# Helical minibinder variants against a Pyrococcus furiosus DUF2226 protein

The starting design is a 65-residue minibinder whose two helices lie against the strands and adjoining loops of a DUF2226 domain-containing protein from Pyrococcus furiosus. All structures and binding effects here are computed, not measured.

Target: MVRDMEFGNLKPGVENSVCLSAEDLLNTVLSVINSTKARGAYVKIFGKDMEDNYLLEMLVDGSRILAIECSYVQAKKKVVGEEAIKKLAELVELPLIVSVYPLDDNQFRLILANNLEVYSQTPAVPLSSVFKKGATRTIESAIEEAKEEKEEEIQKIMKKTEEIVTEEKKKKEEKKRSSNRNTKRKQN

Starting design: MSEELAKRMKEKFKYLKKLFGDYLEFQISENPGDPLDEEDIEKEYEKFQKQLDEFEKKVEEEEEE

Predicted starting complex, target first:
Amino acid sequence: MVRDMEFGNLKPGVENSVCLSAEDLLNTVLSVINSTKARGAYVKIFGKDMEDNYLLEMLVDGSRILAIECSYVQAKKKVVGEEAIKKLAELVELPLIVSVYPLDDNQFRLILANNLEVYSQTPAVPLSSVFKKGATRTIESAIEEAKEEKEEEIQKIMKKTEEIVTEEKKKKEEKKRSSNRNTKRKQN
Amino acid sequence: MSEELAKRMKEKFKYLKKLFGDYLEFQISENPGDPLDEEDIEKEYEKFQKQLDEFEKKVEEEEEE
């Protein structure tokens, strides 16, 4: 839920603007970020194809998509991450209605903090990999590369967590608890 | 004067009108506490017409090449 913020407090850089191509879309987003010197942006994209209407909401940092959701209006379903990126790649060459809200550092952190589940499911693909002509042909490679980076970061976090747990266990050894438990100790 | 160009512009305009109409309907249905008023709708329509006119000029320039 990338948008589950009180966005009535966000000042738009661009609101309800028609973009006619992937290049228009990329330039619109980057122009807002650069002209406001923003930390990143919240981007809303409304699109249409022969099957449905779509609302895409994303958090971007000026180079990558960090979190993304796609709502299927008629189907009343919502997808996140990889599946939302693929849908976006299908829509970028069609006319779209776009709103871009530049975010300062505090706003960016707040939106990210409220959307950590979507962030964890989103491969951080470059904007240029999605907002381009023919994105559907190449987006799978960009997604796979970004997924490998996210997996490596998660492994680093898990390794740090194990080190913390080991230190806590060493600290508690004086409680003389029975060592009969041979299973995974407090690793979760 | 190209009837083919006029036909493409008419079809493109029809698509864009559908897109805009669907968006307004979506906003009303999903955000009942924050509906667009009539003045906001008129402003967005005028902005849309301006963008369509600019697109038409670009298409005409490319076809003269």

On the binder's first helix, Leu19, Tyr23 and Phe26 cover a largely nonpolar target surface around Phe46, while Asp22 forms a salt bridge with target Lys48. On the second, Glu44, Lys47 and Gln51 follow the target strand from Glu15 to Val18. Each variant carries swaps in the binder and is compared with the reference, the best design up to that point.

## 1. Lys12Gln

Lys12Gln leaves predicted affinity about the same. The first-helix lysine has no lasting contact with the target, and glutamine only grazes target Leu20 and Pro95. The starting design remains the reference.

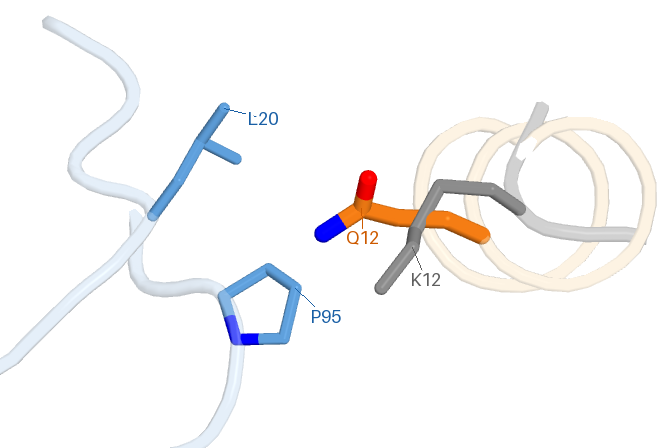
Lys12Gln near target Leu20 and Pro95, with the old side chain gray, the new one orange and target residues blue. These views use one predicted model apiece and draw its polar contacts as dashes; a bond that most other predictions lack is treated as absent in the text.

## 2. Tyr15Gln

Tyr15Gln is predicted to be tolerated, with no gain to carry forward. Glutamine still touches target Pro95 but loses the tyrosine's hydrogen bond to the backbone of target Lys48. New hydrogen bonds from binder Lys12 and Gln51 to the target backbone may compensate.

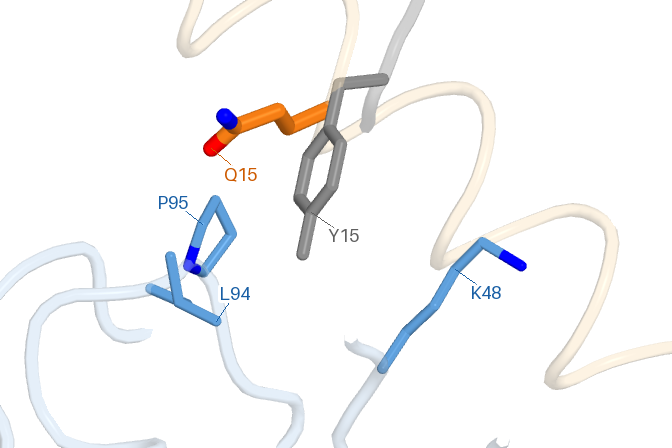
Tyr15Gln with target Lys48, Leu94 and Pro95.

## 3. Leu19Trp, Tyr23Ile, Phe26Ile

With Leu19Trp, Tyr23Ile and Phe26Ile, computed binding goes down sharply. The variant cannot be placed reliably on the target and is dropped. All three original residues touch target Phe46, so enlarging one and shrinking the others plausibly spoils a shared fit.

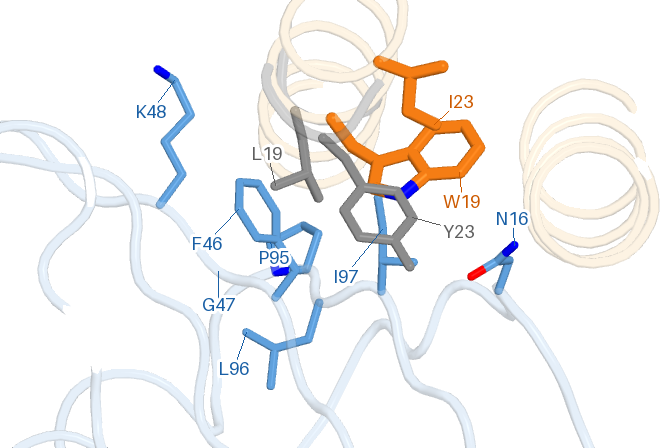
Leu19Trp and Tyr23Ile, laid onto the earlier design's pose, near target Asn16, Phe46, Pro95 and Ile97.

## 4. Leu19Lys

Leu19Lys is predicted to be severely damaging. Leucine nestles between target Phe46 to Lys48 and Pro95 to Ile97, whereas the lysine variant has no dependable bound position. Burying a charge in this mostly nonpolar site, beside a target lysine, is probably costly. Leucine stays.

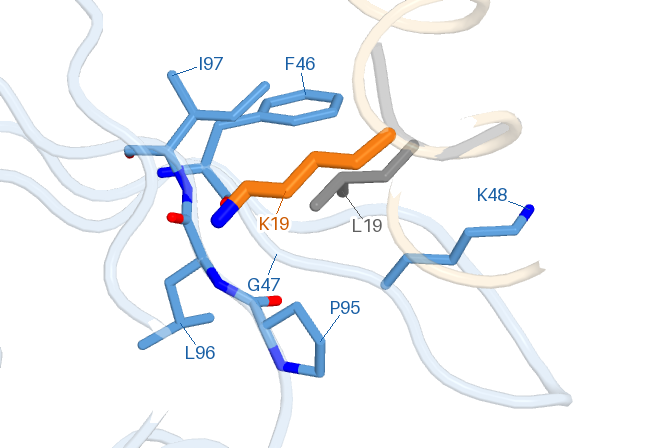
Leu19Lys among target Phe46, Gly47, Lys48, Pro95, Leu96 and Ile97.

## 5. Ser2Asn, Tyr15Gln, Lys47Arg

Combining Ser2Asn, Tyr15Gln and Lys47Arg barely moves computed binding. Binder position 2 makes no stable target contact either way, and Gln15 again keeps target Pro95 while losing its hydrogen bond. Arginine preserves the lysine's hydrogen bond to the backbone of target Glu15. The reference stands.

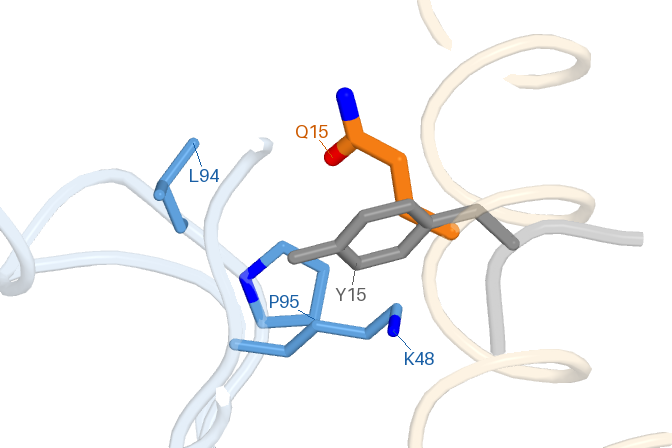
Tyr15Gln beside target Lys48, Leu94 and Pro95.

## 6. Asp22Asn, Tyr23Val, Lys47Glu

Predicted affinity is far lower with Asp22Asn, Tyr23Val and Lys47Glu, and the binder's placement becomes uncertain. Asparagine lacks the charge to pair with target Lys48, valine cannot supply the tyrosine's hydrogen bond to target Asn16, and glutamate cannot donate one to the backbone of target Glu15. Any of these could contribute, and none is kept.

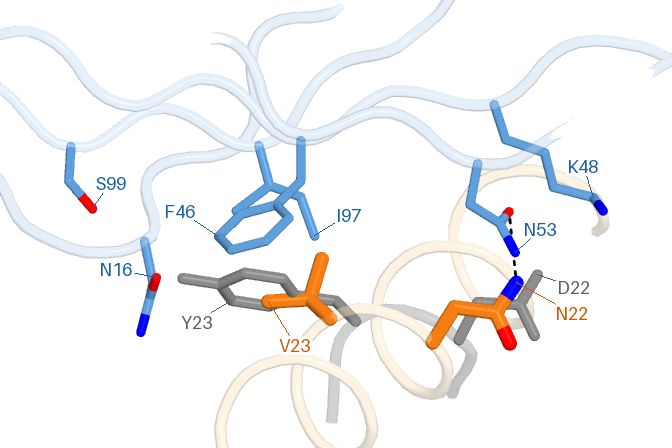
Tyr23Val and Asp22Asn with target Asn16, Phe46, Lys48, Asn53 and Ile97.

## 7. Tyr23His, Phe26Ile, Phe48Tyr

The variant with Tyr23His, Phe26Ile and Phe48Tyr is predicted to bind much more weakly. No trustworthy complex emerges, and it is discarded. The first two swaps shrink the rings covering target Phe46, a possible cause. The third adds a hydroxyl to a second-helix residue that only brushes target Val18.

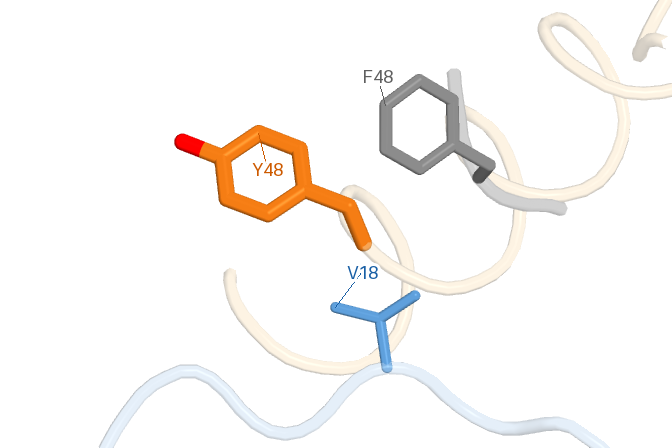
Phe48Tyr, laid onto the earlier design's pose, near target Val18.

## 8. Leu19Ile, Asp22Leu, Phe26Ile

Leu19Ile, Asp22Leu and Phe26Ile together are computed to be strongly unfavorable. With the binding arrangement unresolved, the cause is open. Leucine cannot replace the aspartate's polar bonds to target Lys48 and Asn53, and isoleucine branches near the backbone, which may fit poorly around target Phe46. The reference is unchanged.

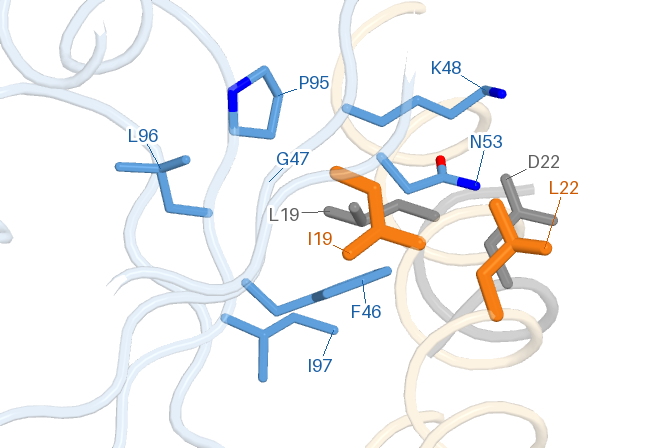
Leu19Ile and Asp22Leu with target Phe46, Lys48, Asn53, Pro95 and Ile97.

## 9. Glu44Leu

Glu44Leu is predicted to bind far more tightly. Both side chains rest against target Asn16, and binder Asp22 gains some packing with target Lys48, so contacts hardly explain the size of the effect. Leucine may help by removing a negative charge near target Glu15, or by stabilizing the second helix. This variant becomes the reference.

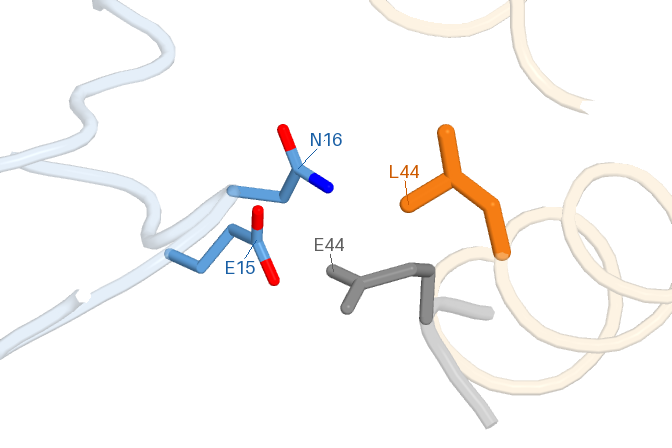
Glu44Leu beside target Glu15 and Asn16.

## 10. Glu30Val

Predicted affinity holds roughly steady with Glu30Val. The first-helix glutamate touches target Val73 and forms a salt bridge with target Lys76, and valine keeps neither contact. The ion pair apparently adds little, as is common for exposed ones. The swap is not adopted.

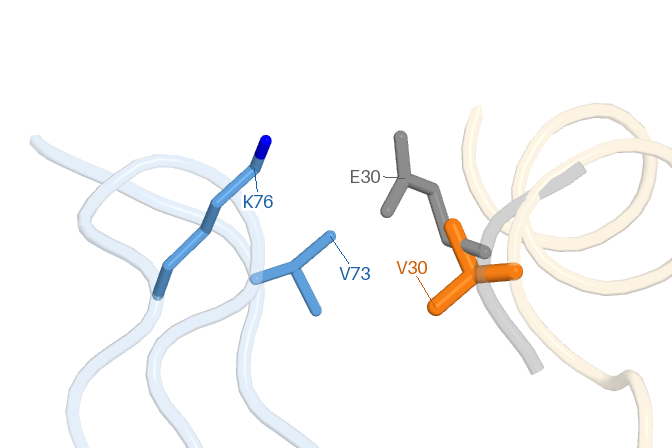
Glu30Val near target Val73 and Lys76.

## 11. Asp22Tyr

Computed binding goes down with Asp22Tyr. The ring lies against target Phe46, Lys48 and Asn53, but the salt bridge to Lys48 and hydrogen bond to Asn53 disappear. Added bulk seems a poor trade for these polar partnerships, and aspartate stays.

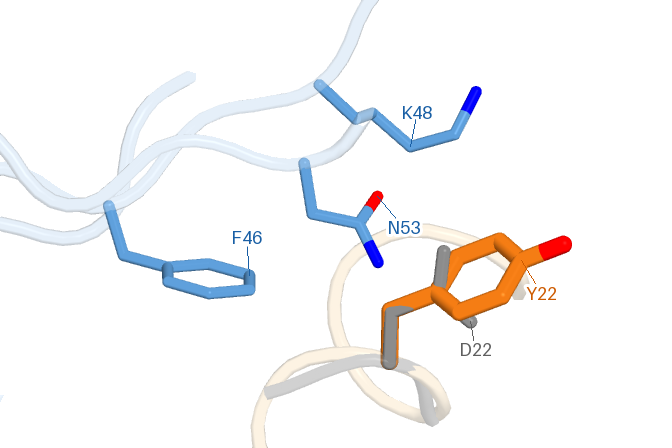
Asp22Tyr with target Phe46, Lys48 and Asn53.

## 12. Leu16Asn

Leu16Asn gives a much lower predicted affinity and is dropped. Both residues touch target Pro95, and binder Leu19 loses its contact with target Lys48, a small change for so large an effect. Asparagine is polar and a poor helix former, so it may weaken both the nonpolar contact and the first helix.

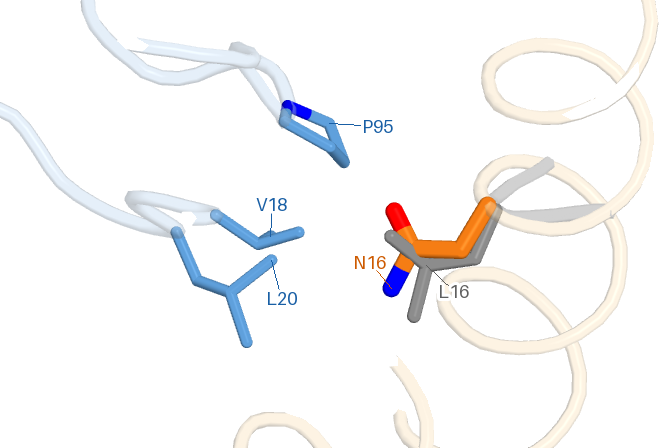
Leu16Asn near target Val18, Leu20 and Pro95.

## 13. Asp22Asn, Tyr23Val, Phe26Trp

Asp22Asn, Tyr23Val and Phe26Trp are predicted to be highly damaging as a set. The variant finds no convincing position and is set aside. As in variant 6, it gives up the charge facing target Lys48 and the ring covering target Phe46 and Ile97. That shared pair is suspect, though tryptophan's own effect is unknown.

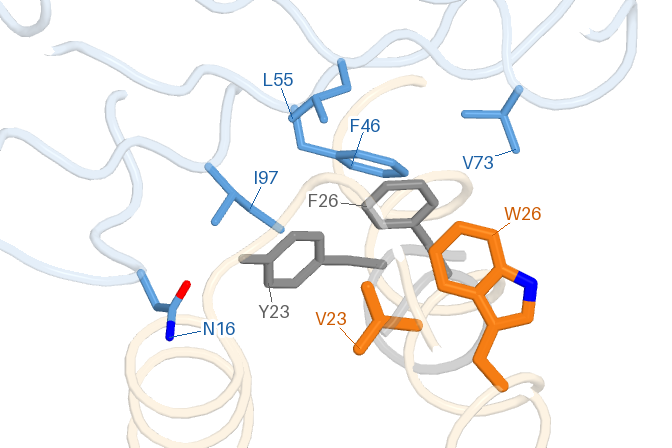
Tyr23Val and Phe26Trp, laid onto the earlier design's pose, near target Asn16, Phe46, Leu55, Val73 and Ile97.

## 14. Phe26Ile

Phe26Ile alone is predicted to bind more weakly. Isoleucine still meets target Phe46 and Val73 but no longer reaches Leu55, suggesting that a broad ring covers this patch better. The swap is not kept, and it may account for part of the losses in variants 3, 7 and 8.

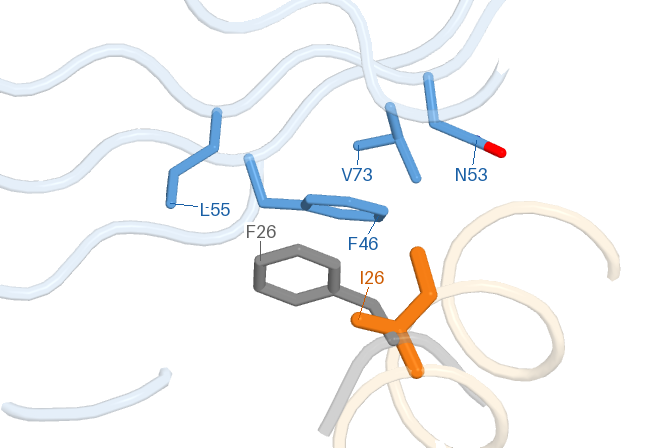
Phe26Ile with target Phe46, Asn53, Leu55 and Val73.

## 15. Tyr15Val, Leu16Trp, Lys18Phe

Computed binding falls steeply with Tyr15Val, Leu16Trp and Lys18Phe. Valine keeps target Pro95 but loses Leu94 and Lys48. Tryptophan leaves Pro95 for target Val18 and Leu20, while phenylalanine contacts target Lys48 as the lysine did. Binder Phe20 also loses target Val18 and Ile97, and binder Leu19 loses Lys48. Tryptophan may crowd the interface, but its role is not isolated. The set is dropped.

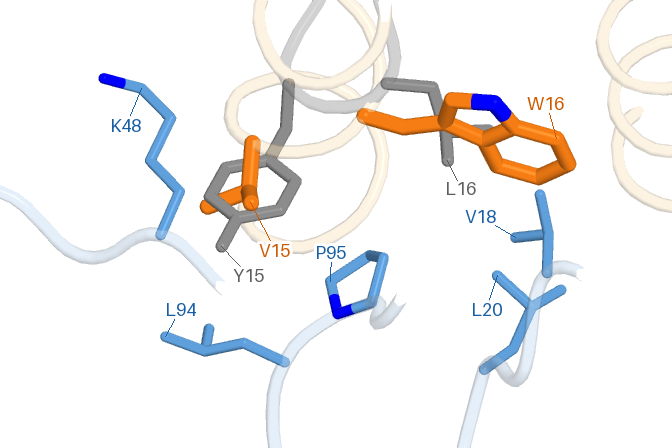
Tyr15Val and Leu16Trp with target Val18, Leu20, Lys48, Leu94 and Pro95.

## 16. Lys12Gln, Lys18Ala, Phe26Tyr

Predicted affinity is higher with Lys12Gln, Lys18Ala and Phe26Tyr. Tyrosine retains the ring's contacts with target Phe46, Leu55 and Val73. Alanine still touches target Lys48, although binder Leu19 no longer does, and glutamine only skims target Pro95. Removing a positive charge beside Lys48 could help, but the contacts single out no swap. All three enter the reference.

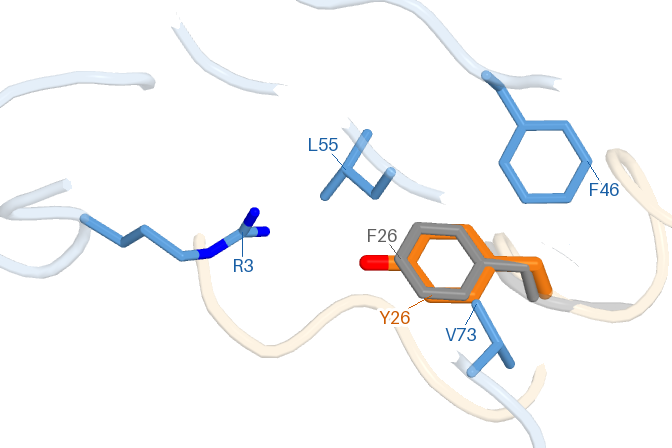
Phe26Tyr with target Arg3, Phe46, Leu55 and Val73.

## 17. Leu19Asn, Glu30Met, Leu44Tyr

Leu19Asn, Glu30Met and Leu44Tyr are computed to be very unfavorable together. The complex is too uncertain to interpret, and the variant is discarded. A polar residue in the leucine's site by target Phe46 and Ile97 is a likely culprit, given variant 4. The salt bridge to target Lys76 was dispensable in variant 10, while tyrosine beside target Asn16 is untested alone.

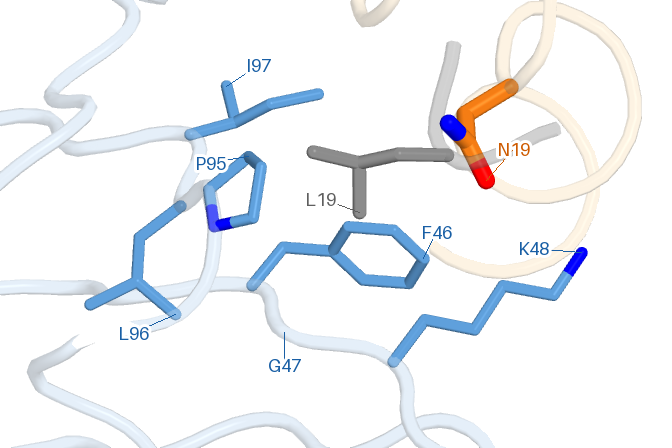
Leu19Asn among target Phe46, Gly47, Lys48, Pro95, Leu96 and Ile97.

## 18. Tyr45Arg, Lys47Arg, Gln51Ile

Tyr45Arg, Lys47Arg and Gln51Ile are predicted to be advantageous in combination. On the second helix, position 45 has no persistent target contact before or after. Arg47 hydrogen-bonds to the backbone of target Asn16, where lysine reached both Glu15 and Asn16. Isoleucine offers target Val18 a more nonpolar partner than glutamine did, a plausible but unisolated source of the gain. All three are carried forward.

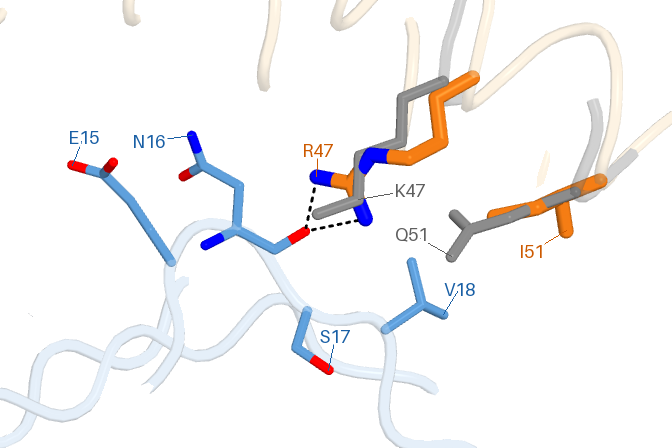
Lys47Arg and Gln51Ile along target Glu15, Asn16, Ser17 and Val18.

## The resulting design

Variant 18 is the best overall, with a confidently modelled interface and far higher predicted affinity than the start. It carries Lys12Gln, Lys18Ala, Phe26Tyr, Glu44Leu, Tyr45Arg, Lys47Arg and Gln51Ile.

Final design: MSEELAKRMKEQFKYLKALFGDYLEYQISENPGDPLDEEDIEKLRERFQKILDEFEKKVEEEEEE

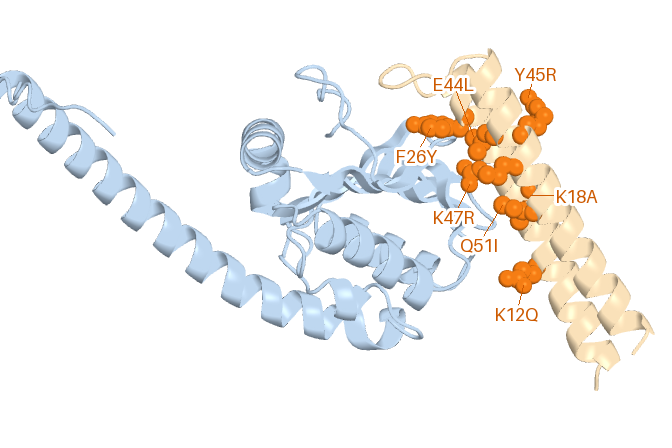
The final complex, with the target pale blue, the binder pale orange and side chains that differ from the start as orange spheres.

## What this target wants from a binder

The predictions favor a first helix that covers the target's nonpolar surface, with leucine at binder position 16 against target Pro95, leucine at 19 between target Phe46 and Ile97, and phenylalanine or tyrosine at 26 over target Phe46 and Val73. Aspartate at 22 suits target Lys48 and Asn53. Tyrosine at 23 also looks worth keeping for its ring and its hydrogen bond to target Asn16, though it is never changed alone.

On the second helix, they favor leucine over glutamate at 44, the clearest single gain. Lysine or arginine at 47 can bond to the target backbone, and isoleucine at 51 is a tentative preference against target Val18.

Binder positions 12, 15 and 30 appear more forgiving. The predictions argue against a charged or polar replacement at 19, asparagine at 16, trading the charge at 22 for bulk, and replacing the ring at 26 with isoleucine.